Scientist: The surface our minibinder covers, on a DUF4232 domain-containing protein from Novosphingobium, is mostly strands, with methionines and prolines flanked by basic side chains.

The target is: MPLLSALLILAQGPATLPPTPCRAAQLRLMPVDTDGDLNGMSHAGTGFALVNRGEACRLPALPQVVLRDARGKALPAARRAPVGMHPGPVMVPLKLEKGARAQGTLRWVSGPVYDNSRKLTAARLSVGIGTGWVSMPLKVVLYAPADQGASLDQPPLHLAGPDAGQDKGQP

The starting binder is: MKKLTYEQIDDLLEDFVKKYVKYLKEKGLSKSDAYNKEAFSAAVNFAKQNNLTGLDEEWAEYQIQDWFDWYEEQQ

The two are predicted to dock like this:
């Protein structure tokens, strides 16, 4: 009985297609230390990784992100088009093998550079995966114009190399 | 005291959540009761068992809460 299901899996192991969309429950959202590389005079940012703990799955390259306050309420912050993004193949879903990582970054305006700057205080980053969410702490301050949301710079995810997203090691 | 990597914490978390969900089903606890009463206590206990503090504890808490949310949606 269960052995027949295992045989079917082996019989269908072509390497060209991911079998299913990623589910939130099989992924973990982890902080990635960037050694301050994302920070500037009026900018700050974070690295993050989605780690696949389950079977191989396909992951959108630009998943929905939401910044939330300490009460869990979504902040008015919206993704702007990533710099350097090409419209074509960069939107192809990633194949995320078991144990593999998709790594991304998020950047925002971190200083009161607008005439009537609106201050937003985040406590959480949530990433939408299918119908579910994965979250991590993100304790940061963002600034926006008084009548607009904050602008987020979110490039497409990329598959992490062997050294990316591990213990950061060295300065 | 040993410092765990996020990968090590996640391995422990995966096992914890799977066992905890089985426990909830066996006890016949409602999903609403499990979410409102058990998820926080589960996260506190997990953090204590693994000596997690600060942002590591908060990270684990979010993973447990997100897992309970996902479990509710499977119904």
């Amino acid at each position: 009985m269960p052995l027949l299901s295992a045989l079917l899996i082996l019989a269908q192991g072509p390497a060209t297609l991911p079998p299913t969309p990623c589910r939130a429950a099989q992924l973990r959202l982890m902080p990635v230390d960037t050694d301050g590389d994302l920070n500037g005079m009026s900018h700050a940012g974070t690295g993050f990784a989605l780690v696949n703990r389950g079977e191989a799955c396909r992951l959108p390259a630009l998943p929905q992100v939401v910044l939330r306050d300490a009460r869990g309420k979504a902040l008015p912050a919206a993704r702007r088009a990533p710099v350097g993004m090409h419209p074509g193949p960069v939107m192809v879903p990633l194949k995320l093998e078991k144990g593999a990582r998709a790594q991304g970054t998020l950047r925002w305006v971190s200083g009161p550079v607008y005439d009537n700057s609106r201050k937003l205080t985040a406590a959480r980053l949530s990433v939408g995966i299918g119908t579910g969410w994965v979250s991590m702490p993100l304790k940061v301050v963002l600034y926006a114009p008084a009548d607009q949301g904050a602008s987020l710079d979110q490039p497409p995810l990329h598959l992490a190399g062997p050294d990316a997203g591990q213990d950061k090691g060295q300065p | 005291m040993k410092k765990l990597t996020y990968e090590q914490i996640d391995d422990l978390l995966e096992d914890f959540v799977k066992k905890y969900v089985k426990y909830l089903k066996e006890k016949g606890l409602s999903k609403s009761d499990a979410y409102n009463k058990e998820a926080f206590s589960a996260a506190v206990n997990f953090a204590k068992q693994n000596n997690l503090t600060g942002l590591d504890e908060e990270w684990a808490e979010y993973q447990i809460q997100d897992w309970f949310d996902w479990y509710e949606e499977q119904q």

How do they meet?

Colleague: Every structure and binding outcome here is a computed prediction rather than a measurement. From binder helix 1, Tyr6 lies against target Met30 and Pro31, while Glu7, Asp10 and Asp11 pair with target arginines. From helix 3, Trp59 and Tyr62 cover target Met136 and Pro137. Each step alters the best binder so far, the template.

Scientist: What comes of tyrosine 6 to valine, aspartate 66 to asparagine and tryptophan 70 to tyrosine?

Colleague: The variant scores below the template. These substitutions shrink two aromatic contacts and alter Asp66, which hydrogen-bonds to target Ser135. The variant cannot be placed reliably, so its new contacts are unknown.

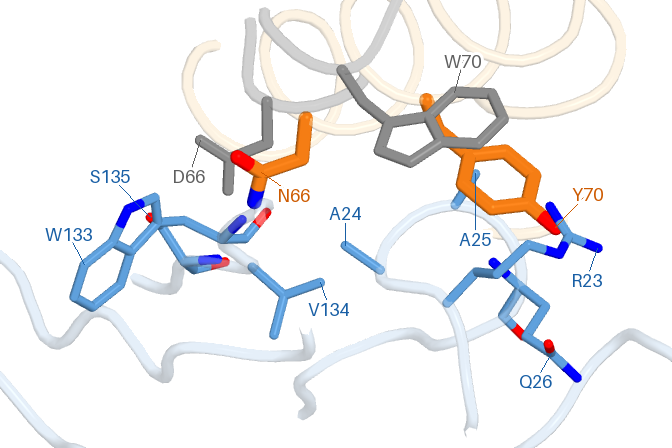
Aspartate 66 to asparagine and tryptophan 70 to tyrosine are overlaid on the template pose, old side chains gray and new orange, with target residues including Ala25 and Ser135 blue. Throughout, dashed lines are the polar contacts of just the one model drawn; the text counts only contacts that most of the models share.

Scientist: And aspartate 10 to valine, aspartate 66 to glycine and glutamate 73 to leucine?

Colleague: That is predicted to bind worse. Its placement is uncertain, but valine cannot keep Asp10's salt bridges to target Arg28 and Arg53, and glycine may loosen helix 3.

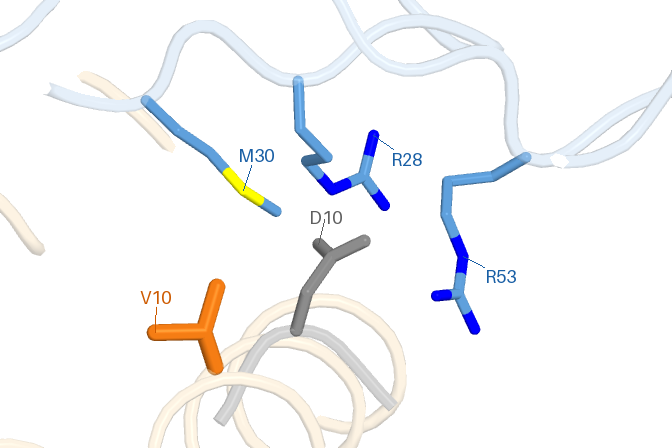
Aspartate 10 to valine is overlaid near target Arg28, Met30 and Arg53.

Scientist: What about tyrosine 62 to methionine, aspartate 66 to asparagine and tryptophan 67 to glycine?

Colleague: This step is computed to be favorable and becomes the template. Flexible, hydrophobic Met62 covers the same target residues as the tyrosine: Arg124 and Ser135 through Pro137. Asn66 gives up the hydrogen bonds to target Ser135, and Gly67 loses a glancing touch on target Ala25 and Arg28. The contacts do not explain the gain.

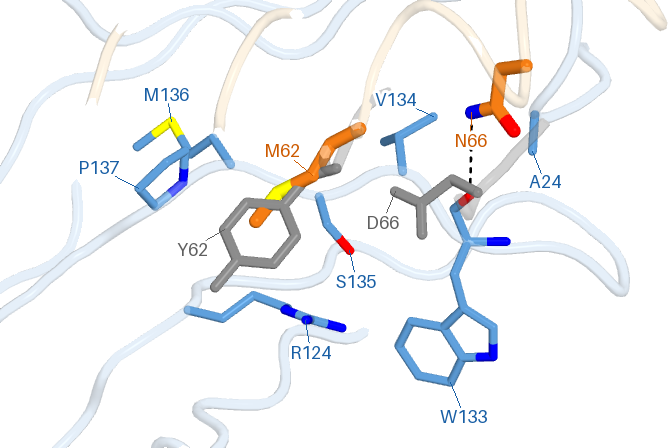
Tyrosine 62 to methionine and aspartate 66 to asparagine appear beside target Arg124 and Trp133 through Pro137.

Scientist: How about tyrosine 6 to valine, aspartate 15 to glutamate and aspartate 33 to serine?

Colleague: It scores far below the template. Of the three, only Tyr6 has a steady contact, with target Pro31. Valine may be too short there, though no dependable pose confirms it.

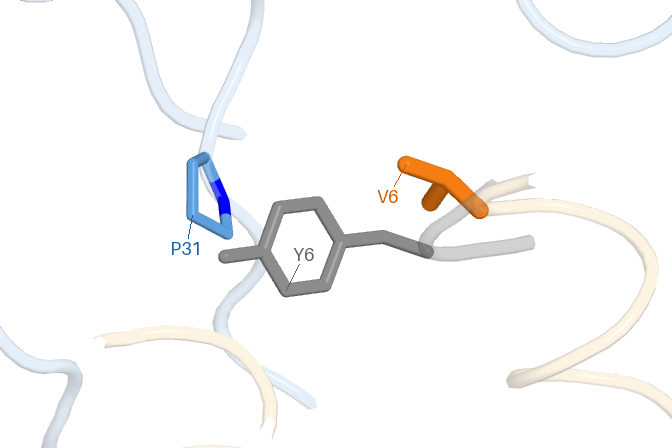
Tyrosine 6 to valine is overlaid near target Pro31.

Scientist: And tyrosine 6 to valine with threonine 53 to aspartate and tryptophan 70 to tyrosine?

Colleague: Binding is predicted to be much worse, and the pose is unresolved. The rings resting on target Pro31 and Ala25 both change, while Thr53, in a binder loop, has no steady contact to lose.

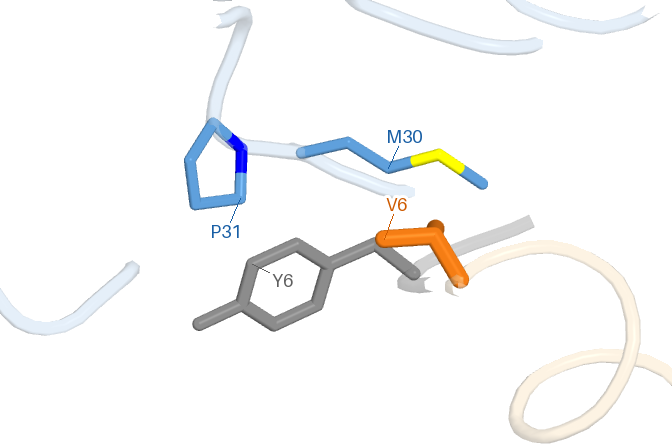
Tyrosine 6 to valine is overlaid beside target Met30 and Pro31.

Scientist: What of leucine 13 to alanine, glutamate 14 to lysine and asparagine 66 to glutamine?

Colleague: That is computed to be strongly unfavorable. Binder Glu14 pairs with target Arg53, which lysine would probably repel, and trimming Leu13 could weaken the binder's own packing. Without a trustworthy pose, both remain inferences.

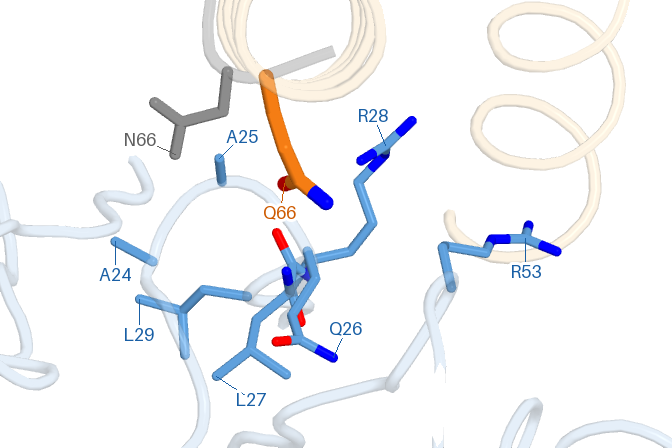
Asparagine 66 to glutamine is overlaid near target Ala24 through Leu29.

Scientist: How do glutamate 7 to valine, tryptophan 59 to leucine and glutamine 63 to phenylalanine fare?

Colleague: They score far below the template, with no clear placement. The new side chains cannot supply Glu7's salt bridge to target Arg101, or the hydrogen bonds from Trp59 and Gln63 to the target backbone at Leu29 and Ser135.

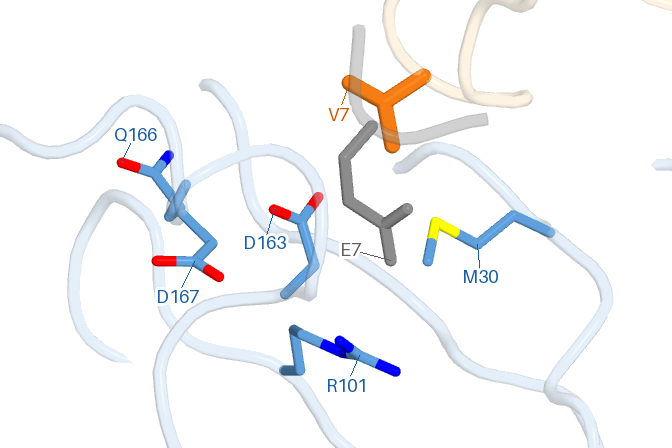
Glutamate 7 to valine is shown near target Met30 and Arg101.

Scientist: And glutamate 14 to lysine, leucine 55 to isoleucine and glutamate 73 to aspartate?

Colleague: The variant is predicted to bind worse, and its contacts are uncertain. The charge facing target Arg53 is again reversed, but reshaping Leu55, which lies on target Pro137 and Lys139, could also matter. Binder Glu73 only grazes the target.

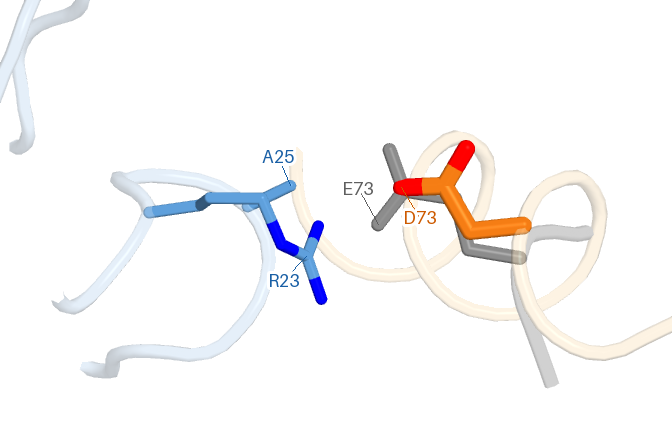
Glutamate 73 to aspartate is overlaid near target Arg23 and Ala25.

Scientist: What about leucine 52 to proline with tryptophan 70 to tyrosine?

Colleague: This pair is computed to be very unfavorable, and no reliable pose emerges. Binder Trp70 rests on target Ala25. Leu52 has no steady target contact, but proline might distort its loop.

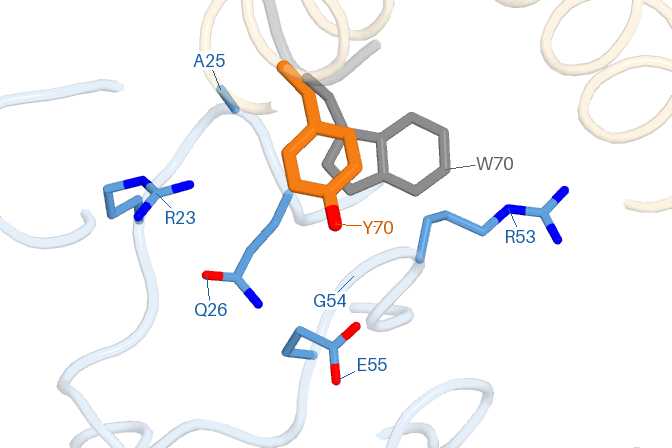
Tryptophan 70 to tyrosine is shown near target Ala25, Gln26 and Gly54.

Scientist: And asparagine 36 to leucine, alanine 47 to valine and tryptophan 70 to tyrosine?

Colleague: That scores above the template, and all three carry forward. Where tryptophan lies on target Ala25, Tyr70 also reaches target Gln26 and Gly54, perhaps fitting this patch more closely. Leu36 and Val47, in helix 2, stay off the target but could support the fold, so no single substitution earns the credit.

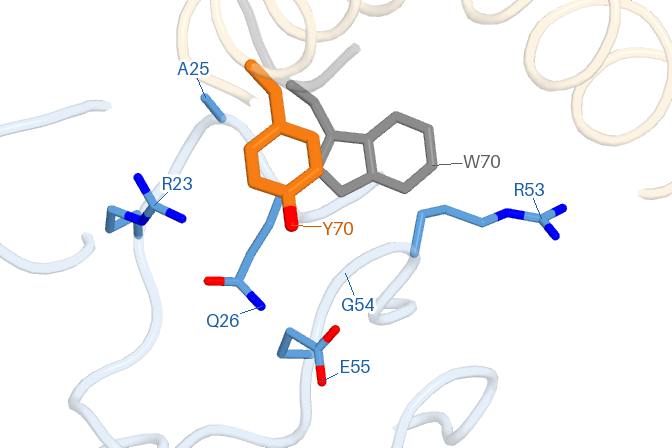
Tryptophan 70 to tyrosine appears beside target Ala25, Gln26 and Gly54.

Scientist: What follows from glutamine 63 to aspartate, asparagine 66 to glutamine and glycine 67 to alanine?

Colleague: Predicted binding is much worse. Gln63 hydrogen-bonds to the target backbone at Leu29 and Ser135, and Asn66 at Trp133; their replacements lose those bonds. Asp63 instead pairs with target Arg53, which Ala67 brushes and binder Asp10 and Asp11 no longer bridge. A new salt bridge can apparently come at the expense of existing ones.

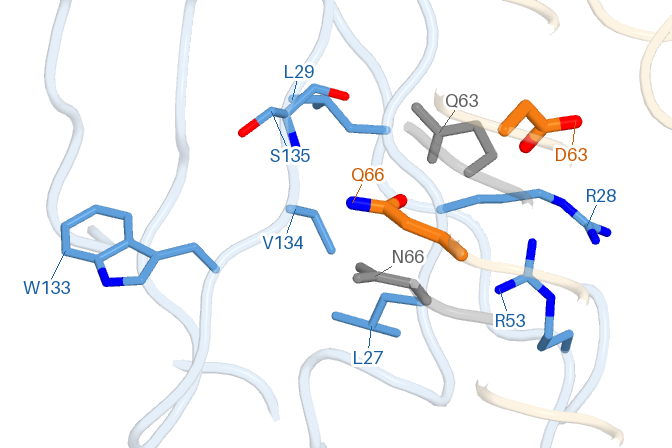
Glutamine 63 to aspartate and asparagine 66 to glutamine appear near target Leu29, Arg53, Trp133 and Ser135.

Scientist: How about tyrosine 6 to glycine and tyrosine 70 to tryptophan?

Colleague: The pair scores far below the template and cannot be positioned with confidence. Glycine leaves no side chain for target Pro31, and tryptophan may forfeit the reach to target Gln26 and Gly54.

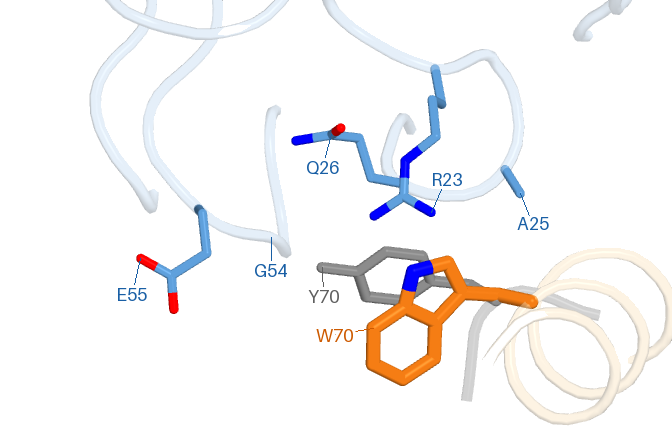
Tyrosine 70 to tryptophan is overlaid near target Ala25, Gln26 and Gly54.

Scientist: And aspartate 10 to arginine, tyrosine 70 to phenylalanine and glutamate 73 to lysine?

Colleague: This step is computed to be strongly unfavorable. In the template, Asp10 pairs with target Arg28 and Arg53, and Glu73 with target Arg23. Repulsion is a plausible cause, though the pose is uncertain and the effect of losing Tyr70's hydroxyl cannot be separated.

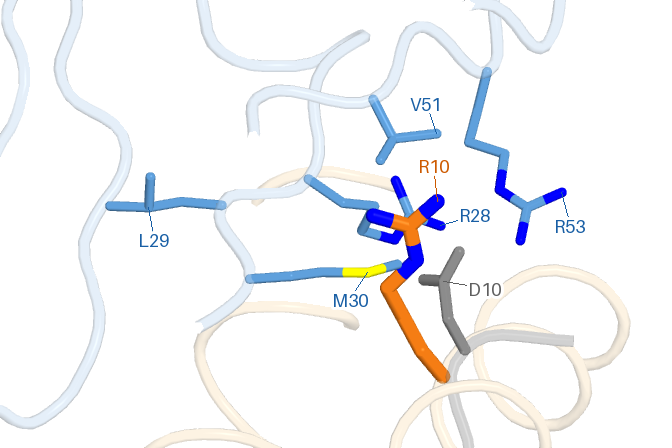
Aspartate 10 to arginine is overlaid near target Arg28 and Arg53.

Scientist: What of aspartate 15 to glutamate and lysine 19 to arginine?

Colleague: The variant is predicted to bind better and becomes the template. Neither helix 1 position steadily touches the target, before or after. Elsewhere, Tyr6 gains target Met30 and Asn66 bonds to the backbone of target Leu27, while losses include Asp10's salt bridge to target Arg28. The benefit may be indirect, since glutamate generally suits helices better than aspartate.

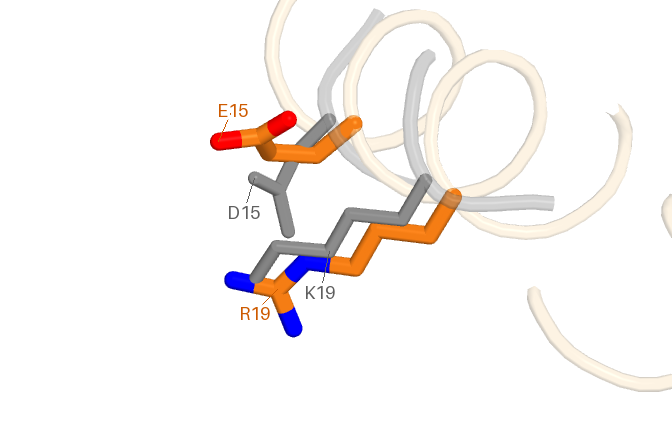
Aspartate 15 to glutamate and lysine 19 to arginine appear with no target residue close enough to draw.

Scientist: And tyrosine 6 to valine, serine 30 to aspartate and glutamate 61 to lysine?

Colleague: It scores far below the template, without a dependable pose. Binder Tyr6 now spans target Met30, Pro31 and Gly169, while the other two lack steady contacts, making the missing ring the likeliest cause.

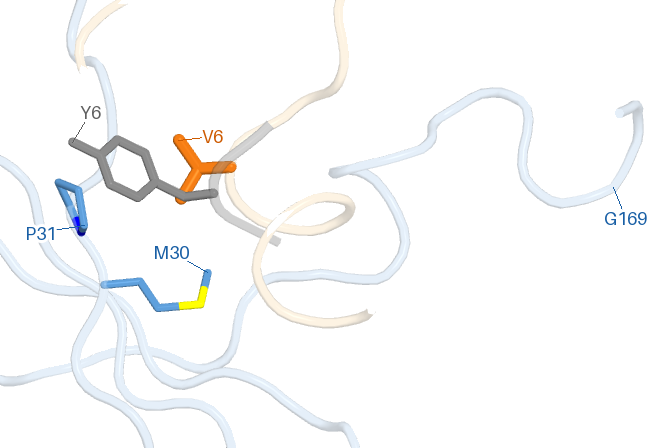
Tyrosine 6 to valine is shown near target Met30, Pro31 and Gly169.

Scientist: What about tyrosine 6 to valine, lysine 31 to leucine and alanine 42 to valine?

Colleague: That is computed to be very unfavorable. Val6 keeps only target Pro31, and the other two stay off the interface. The binder shifts, and its Asp10 and Asp11 trade salt bridges with target Arg53 for ones with target Arg28.

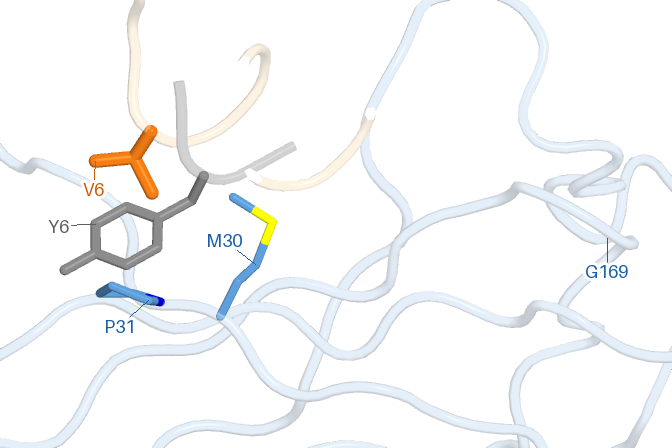
Tyrosine 6 to valine appears beside target Met30, Pro31 and Gly169.

Scientist: And tyrosine 6 to valine, aspartate 33 to serine and glutamine 65 to lysine?

Colleague: It is predicted to bind much worse. Val6 keeps only target Met30, again suggesting it is too small to span the patch. Binder Ser33 and Lys65 make no steady contact, but the pose moves, and Gln63 and Asn66 lose hydrogen bonds to target Leu29 and Leu27.

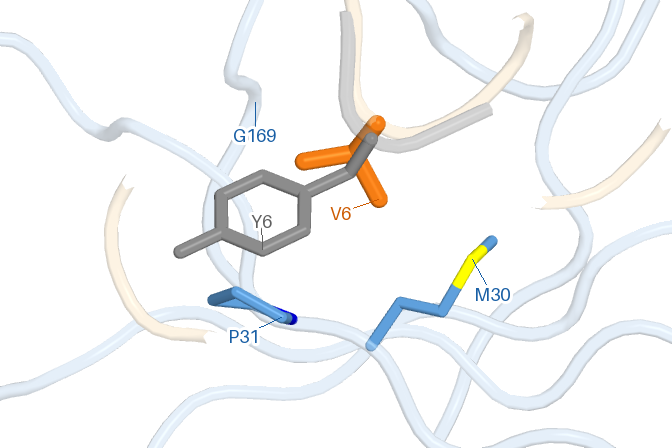
Tyrosine 6 to valine is drawn with target Met30, Pro31 and Gly169.

Scientist: Which design is best overall?

Colleague: The template carrying Glu15, Arg19, Leu36, Val47, Met62, Asn66, Gly67 and Tyr70. It scores far above the start, with a confidently predicted interface.

Its sequence is: MKKLTYEQIDDLLEEFVKRYVKYLKEKGLSKSDAYLKEAFSAAVNFVKQNNLTGLDEEWAEMQIQNGFDYYEEQQ

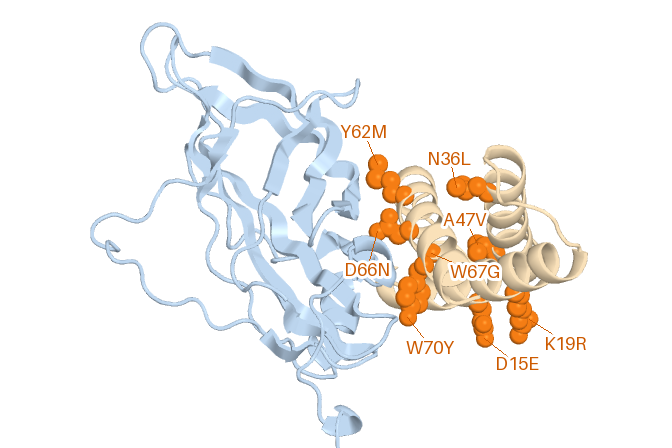
The whole complex shows the target in pale blue and the binder in pale orange, with side chains that differ from the start as orange spheres.

Scientist: So what does this target want from a binder?

Colleague: The predictions favor large aromatics, Tyr6 and Trp59, over target Met30, Pro31 and Pro137, with Met62 along the neighboring strand and Tyr70 by target Ala25. They favor acids at binder positions 7, 10, 11, 14, 58 and 73, facing the target's arginines and Lys139, and amides at 63 and 66 that hydrogen-bond to its backbone. Because substitutions come in groups, each preference is an inference. Still, the predictions argue against shrinking position 6, putting positive charge opposite the arginines, or giving up the backbone hydrogen bonds of Trp59 and Gln63.